The surface covered by this nanobody is almost entirely helical, with a patch of phenylalanine and leucine side chains bordered by charged residues. It belongs to an ANTAR domain-containing protein from Pseudonocardiaceae.

Target sequence: MSEFEAELRNKVAEAERTLHEARQAGHDYEIHLHTARIRDLLDLATRHGIDTTGWIAAALLENSGTGC

Starting nanobody: EVQLVESGGGVVQPGGSLRLSCAASGFTPSDVVTYWYRQAAGIERELIAAILPDGFALYVDSVKGRFTISRDNSENTMYLQMNSLRAEDTGLYYCAREEGPGGEYPTGEPVLLSWGQGTLVTVSS

This is the structural model for those sequences.
């Protein structure tokens, strides 16, 4: 649990940095790719019973909401 | 009808290499997450590597840089290449796949796994 959780968290953090770079550059394909990777890794962690709270800011994954 | 058969284990000296194979039947390895676990005597089975359907690989720190998980979809076979073997790598090695296709488990449930029978790796001088 602890070593695999650490590996998952590291990979999520790495994908988060890459997603941030893609957003700054406006690279839409890479934004979708890295968002999907993060979502897949978080889903896997959850299936292993890992609490992923606080691993990534929810706003980073997609739309910050409509504002309404 | 899911079957996983491990092979390739044996006796090797420290610093040596082995390649383990996991022959799969009853499922397509690229459709699910698949894993390698190991179990030393008196210790619970530990997850050491995973490969996602898209080929993305995960490794625990104790094997990172030494072990490589891979997959040959044309042969329905998964591999674990083990280099720079150490005495603490001795144990029974299992390949496993995620159970529960369809993803209908409640959130927070452990992943259900189908297991092979294991292949023994002994690292000793």

Every structure and outcome described here is predicted, and none rests on a binding measurement.

Along one helical stretch, the target presents Glu3, Phe4, Glu7, Leu8 and Lys11 to the nanobody's CDR2 loop and adjoining framework. Along another, Arg37, Leu41, Leu44, Arg47 and His48 are shared among all three CDRs. Each round mutates the incumbent, the best design so far. Mutated residues always belong to the nanobody, and the partners they touch belong to the target.

Round 1 tests L58N/G108Q. Leu58 in CDR2 lies against Phe4, Glu7, Leu8, Lys11 and Leu41, while Gly108 in CDR3 grazes Gly49. The variant badly underperforms in silico, and no reliable binding pose emerges. A polar amide probably suits the greasy patch between the helices poorly, although the two mutations are not separated.

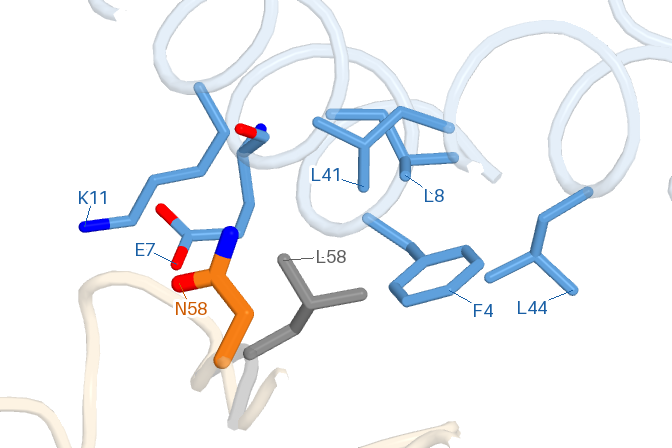
L58N is shown with the old side chain gray, the new one orange, and target residues including Phe4, Leu8 and Leu41 blue. These views use one predicted model apiece and draw its polar contacts as dashes; the text goes by what most predictions agree on, which may be fewer bonds.

Round 2, F56Q/L58S, changes the same leucine along with Phe56, which rests on Lys11, Arg37 and Leu41. The pair is computed to be strongly unfavorable. The complex cannot be modelled with confidence, plausibly because two polar replacements strip CDR2 of much of its nonpolar surface.

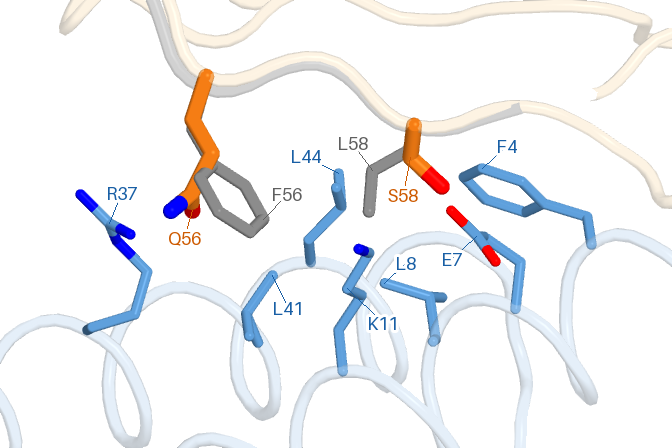
F56Q/L58S is shown with target Phe4, Leu8, Lys11, Arg37 and Leu41.

In round 3, Y35K/F56R replaces Phe56 and CDR1's Tyr35, which both leans on and hydrogen bonds to His48. This is expected to reduce affinity sharply, and the pose becomes uncertain. Two rings are lost, and an arginine near the target's Lys11 and Arg37 may be repelled.

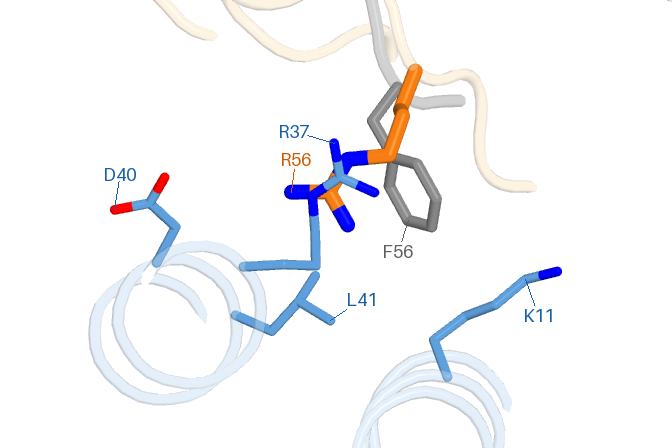
F56R appears beside target Lys11, Arg37, Asp40 and Leu41.

Round 4 combines F56Q/V111Y. Besides the CDR2 ring, it alters Val111 of CDR3, which contacts Arg47 and shares a backbone hydrogen bond with it. Predicted affinity is essentially unchanged, so the incumbent stays. Gln56 still touches Arg37 and Leu41 and bonds to the Arg37 backbone, while Tyr111 meets Arg47 and His48 but lacks the backbone bond. The nanobody's Asp54 loses its salt bridge to Arg37, and its Leu52 and Ala57 gain contacts, so gains and losses may cancel.

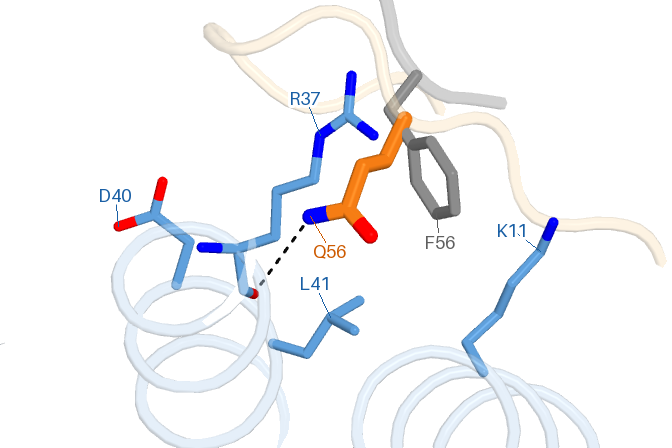
F56Q is drawn with target Lys11, Arg37, Asp40 and Leu41.

Round 5, G100K/V111A, shortens that valine on Arg47 and replaces Gly100, a CDR3 residue with no lasting target contact. The variant outperforms the starting design in silico and becomes the incumbent. Ala111 keeps both interactions with Arg47 and Lys100 finds no steady partner, so the contacts leave the gain unexplained.

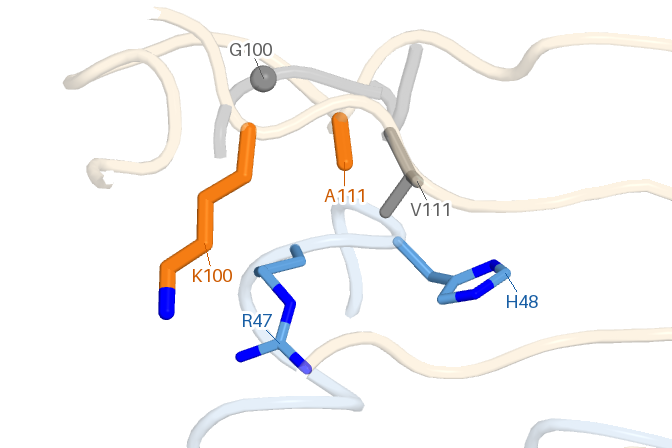
G100K/V111A is shown with target Arg47 and His48.

Round 6 introduces P29N/G102P in CDR1 and CDR3, where neither original residue engages the target consistently. The computed effect is neutral, and the pair is set aside. Asn29 stays clear and Pro102 only brushes Arg47.

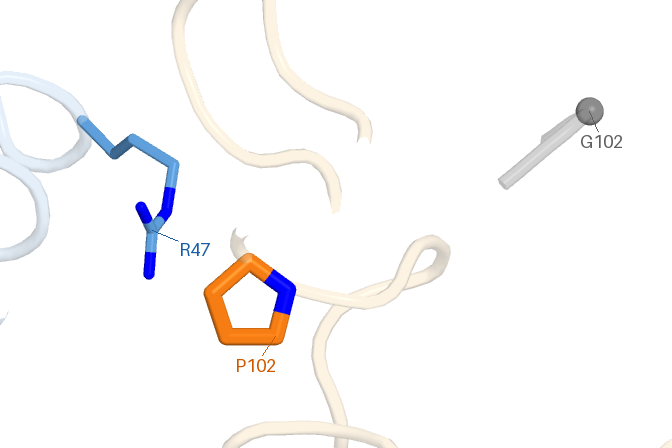
G102P is shown near target Arg47.

In round 7, D54G/L58D replaces the leucine between the helices and Asp54, which pairs with Arg37 but lies near the like-charged Asp40. A large loss of affinity is predicted, with no dependable pose. Burying a carboxylate against Phe4 and Leu8 would be costly, and glycine cannot supply the salt bridge.

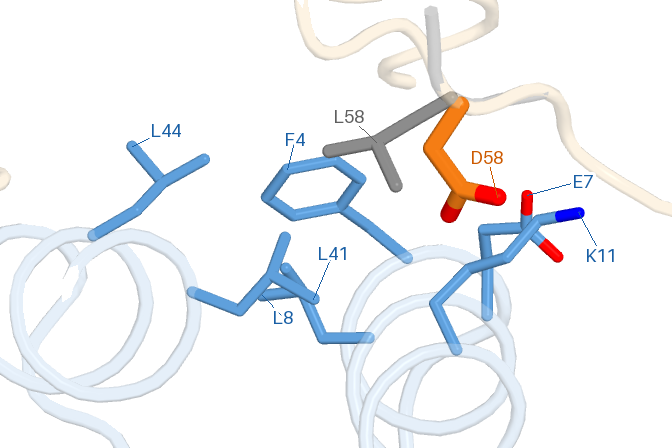
L58D appears with target Phe4, Glu7, Leu8 and Leu41.

Round 8, D54W/L58M, puts hydrophobic side chains at those same sites, facing Arg37 and the Phe4 patch. It underperforms by a wide margin in silico and cannot be placed confidently. Tryptophan may crowd the site while forfeiting the charge pair, or flexible methionine may fit less well than branched leucine.

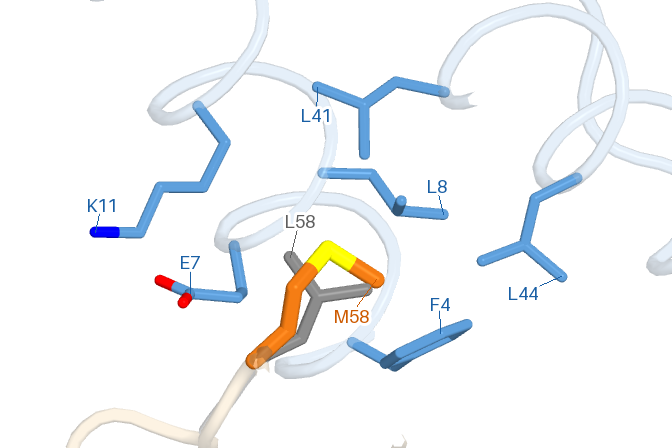
L58M is drawn with target Phe4, Leu8, Lys11 and Leu41.

Round 9 makes L52V/Y105D/A111E. Leu52 in CDR2 skims Asp40, Leu41 and Leu44, while Tyr105 and Ala111 in CDR3 press on Arg47. The set is computed to be highly unfavorable and yields no trustworthy pose. Acids might seem natural partners for arginine, but perhaps cannot replace close packing around it.

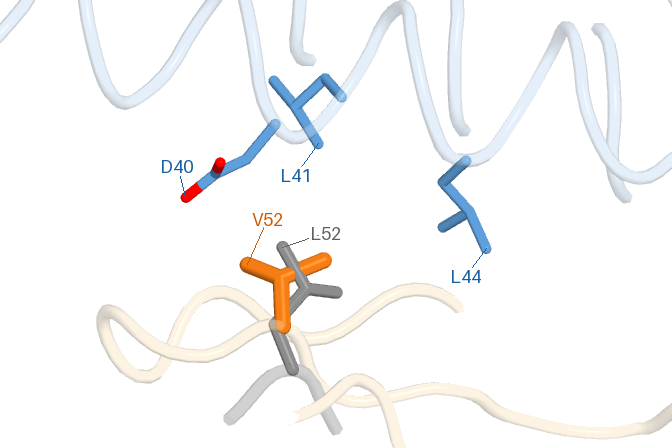
L52V is shown beside target Asp40, Leu41 and Leu44.

Round 10, V33Y/Y59R, alters CDR1's Val33, which sits on Leu44, and CDR2's Tyr59, whose backbone bonds to Glu7. Affinity is expected to fall steeply. Tyr33 keeps the Leu44 contact and adds hydrogen bonds to Asp43 and the Asp40 backbone, but Arg59 scarcely reaches Glu7, and the nanobody's Ala111 stops packing against Arg47. The new bonds apparently fail to repay the disturbance.

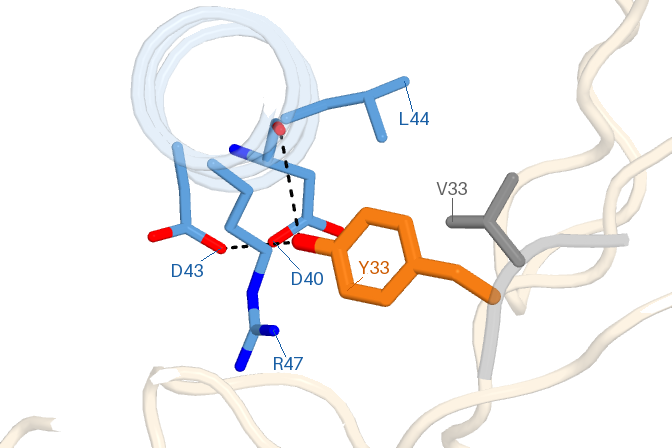
V33Y appears with target Asp40, Asp43, Leu44 and Arg47.

In round 11, P110Y/A111D changes Pro110, in glancing contact with Arg47, and the alanine bonded to that residue's backbone. The design falls far behind the incumbent in silico. Neither new residue holds a steady contact, suggesting that this segment of CDR3 has let go of the target.

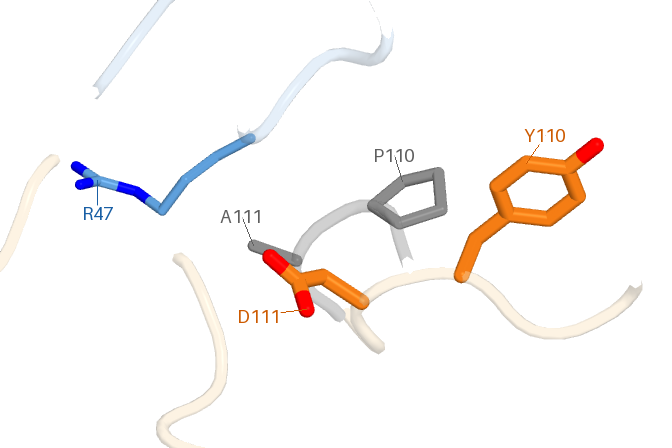
P110Y/A111D is shown with target Arg47.

Round 12 pairs G102P/P110L, replacing the unengaged glycine and the proline at the edge of Arg47. It is expected to enhance affinity, and both mutations are carried forward. Leu110 packs against Arg47, while Pro102 merely grazes it. Since G102P brings no evident gain alongside P29N in round 6, leucine's added nonpolar contact is the likelier cause, though the two may cooperate.

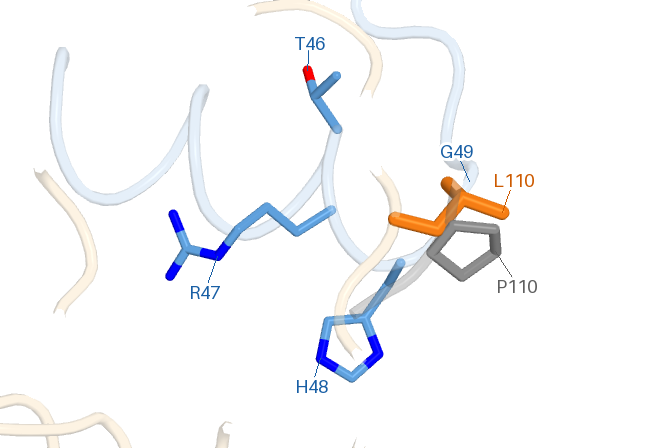
P110L is drawn with target Thr46, Arg47, His48 and Gly49.

Round 13 tries A50M/F56Y/E109W. Ala50 lightly touches Phe4, Glu109 lightly touches Arg47, and Phe56 lies across Lys11, Arg37 and Leu41. The result is computed to be very unfavorable, without a credible pose. All three side chains grow, so crowding is a reasonable suspicion.

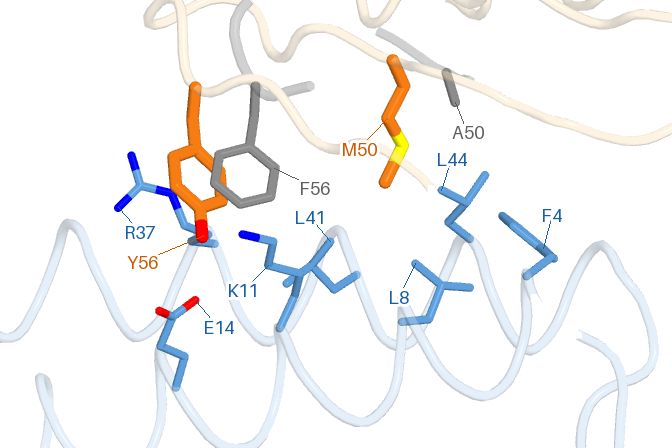
A50M/F56Y appears with target residues including Phe4, Lys11, Arg37 and Leu41.

Round 14, P29N/A57T/Y59D, changes two residues without steady contacts, Pro29 and Ala57, plus the tyrosine whose backbone bonds to Glu7. The variant outperforms the incumbent in silico and replaces it. Thr57 just reaches Lys11, and Asp59 preserves the backbone bond despite bringing like charge near Glu7. The nanobody's Leu58 also loses its Leu41 contact. These changes offer no clear reason for the improvement.

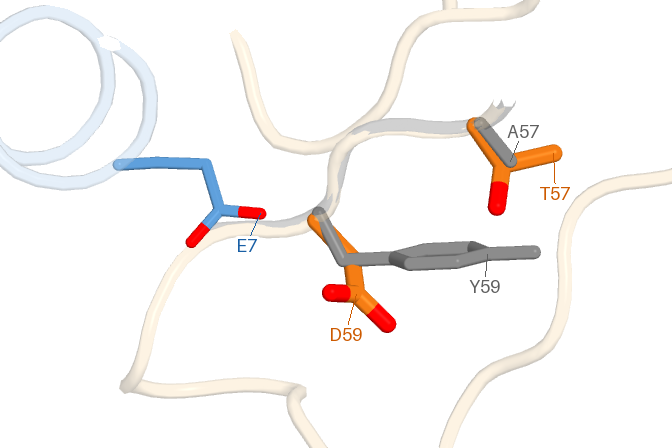
A57T/Y59D is shown with target Glu7.

In round 15, F56E/E98V removes the ring on Lys11, Arg37 and Leu41, together with the salt bridge from CDR3's Glu98 to Arg47. This is expected to reduce affinity greatly. No convincing pose remains, probably because both packing and charge pairing are sacrificed.

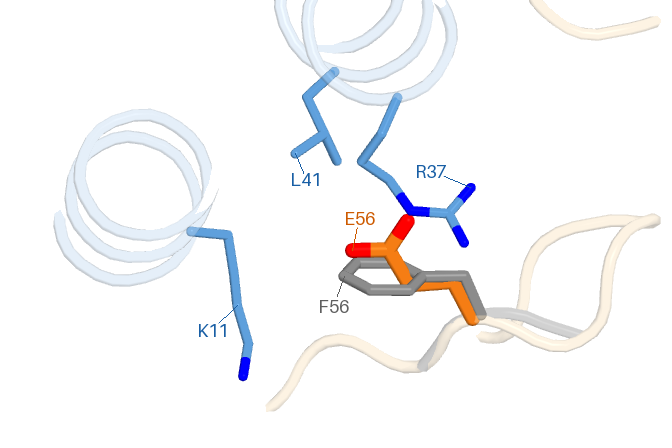
F56E is drawn beside target Lys11, Arg37 and Leu41.

Round 16 applies V33A/D54I/F56S to the valine on Leu44, the aspartate paired with Arg37 and the phenylalanine beside it. The trio severely underperforms in silico, leaving the binding geometry unresolved. Smaller residues at 33 and 56 presumably cover the target's leucines poorly, and isoleucine offers Arg37 no charge.

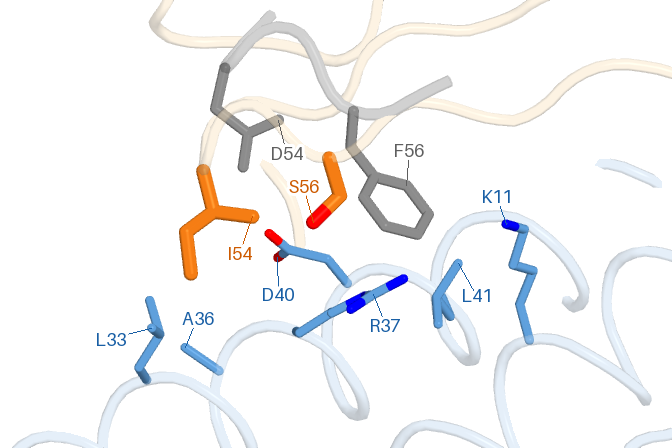
D54I/F56S appears with target residues including Arg37, Asp40 and Leu41.

Round 17, T57Q/Y105E, exchanges the threonine at the fringe of Lys11 and the tyrosine lying on Arg47. It is computed to be markedly unfavorable. Gln57 remains peripheral, but Glu105 has no stable contact and the nanobody's Leu110 also comes off Arg47. The aromatic ring may help organize CDR3 around the arginine.

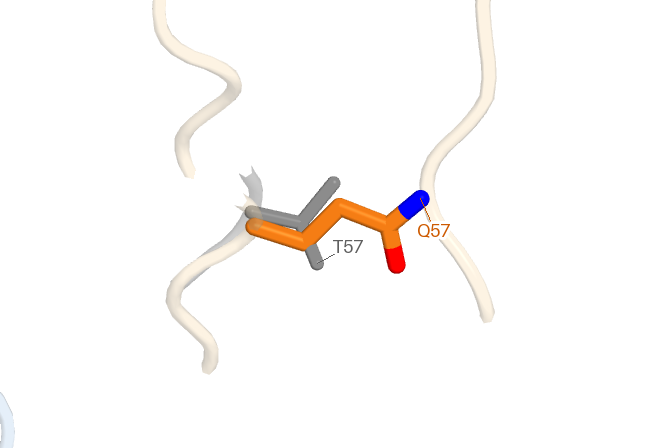
T57Q is shown with no target residue close enough to be drawn.

Round 18 makes P53E/A111V, changing a CDR2 proline without steady contacts and restoring valine against Arg47. The variant performs about level with the incumbent in silico and is not kept. Glu53 finds no partner, while Val111 retains the backbone bond and also reaches His48. Elsewhere, the nanobody's Glu98 gains packing on Arg47 and its Val33 leaves Leu44. Either small nonpolar residue seems acceptable at 111.

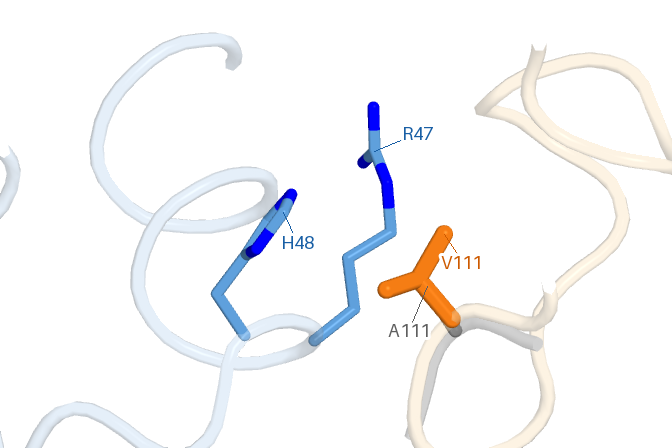
A111V is drawn with target Arg47 and His48.

Round 19 tests F56Q/P102Y/A111E, replacing the ring over Leu41, the proline grazing Arg47 and the alanine bonded to it. Predicted affinity drops substantially. Gln56 repeats its contacts from round 4, and Tyr102 bonds to Asp40 and lies on Arg47. However, Glu111 disengages and the nanobody's Asp54 loses its salt bridge, which may outweigh those additions.

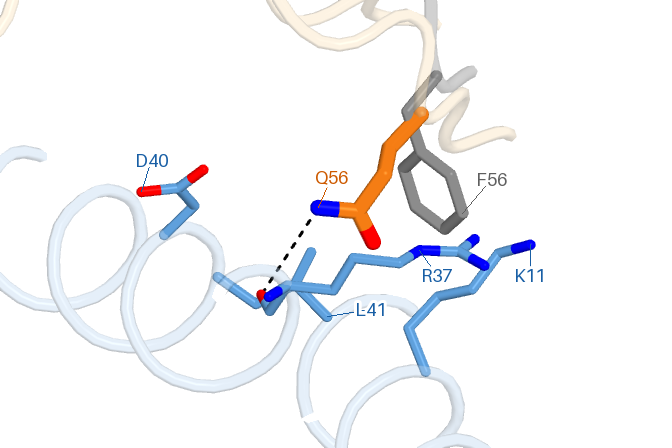
F56Q appears with target Lys11, Arg37, Asp40 and Leu41.

The best design is the incumbent from round 14, which carries P29N/A57T/Y59D/G100K/G102P/P110L/V111A. It far outperforms the starting nanobody in silico, and its interface is modelled with confidence.

Final nanobody: EVQLVESGGGVVQPGGSLRLSCAASGFTNSDVVTYWYRQAAGIERELIAAILPDGFTLDVDSVKGRFTISRDNSENTMYLQMNSLRAEDTGLYYCAREEKPPGEYPTGELALLSWGQGTLVTVSS

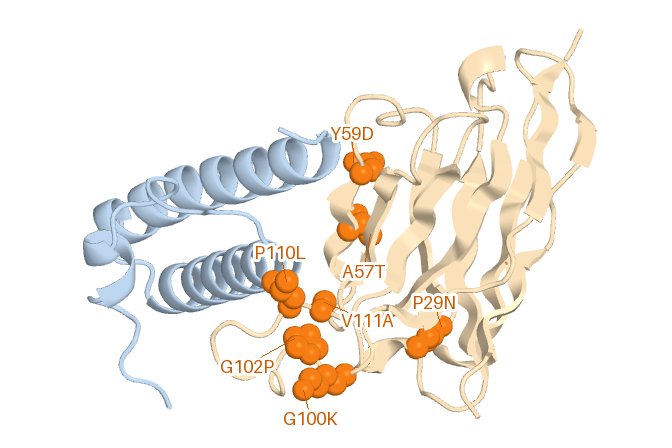
The final complex shows the target in pale blue and the nanobody in pale orange, with side chains that differ from the start as orange spheres.

The predictions favor a binder that covers this target's nonpolar patch with well-fitted hydrophobic side chains. The nanobody's Leu58 lies on Phe4 and Leu8, supported at Phe4 by its framework Leu47 and Val60. Its Phe56 covers Leu41, its Val33 meets Leu44, and its Tyr35 bonds to His48. Around them, the binder's Asp54, Lys64 and Glu98 form salt bridges with the target's Arg37, Glu7 and Arg47, respectively.

They also favor enclosing the target's Arg47 with an aromatic residue at binder position 105, leucine at 110 and a small nonpolar residue at 111. Every improved design keeps the backbone hydrogen bonds made by positions 59 and 111.

The changes to avoid, judged only from combined mutations, are replacing the binder's Leu58, placing acids at 105 or 111, and enlarging several interface residues at once. Its Phe56 is best retained, although glutamine is tolerated in one combination. In these models, extra hydrogen bonds do not reliably compensate for lost packing.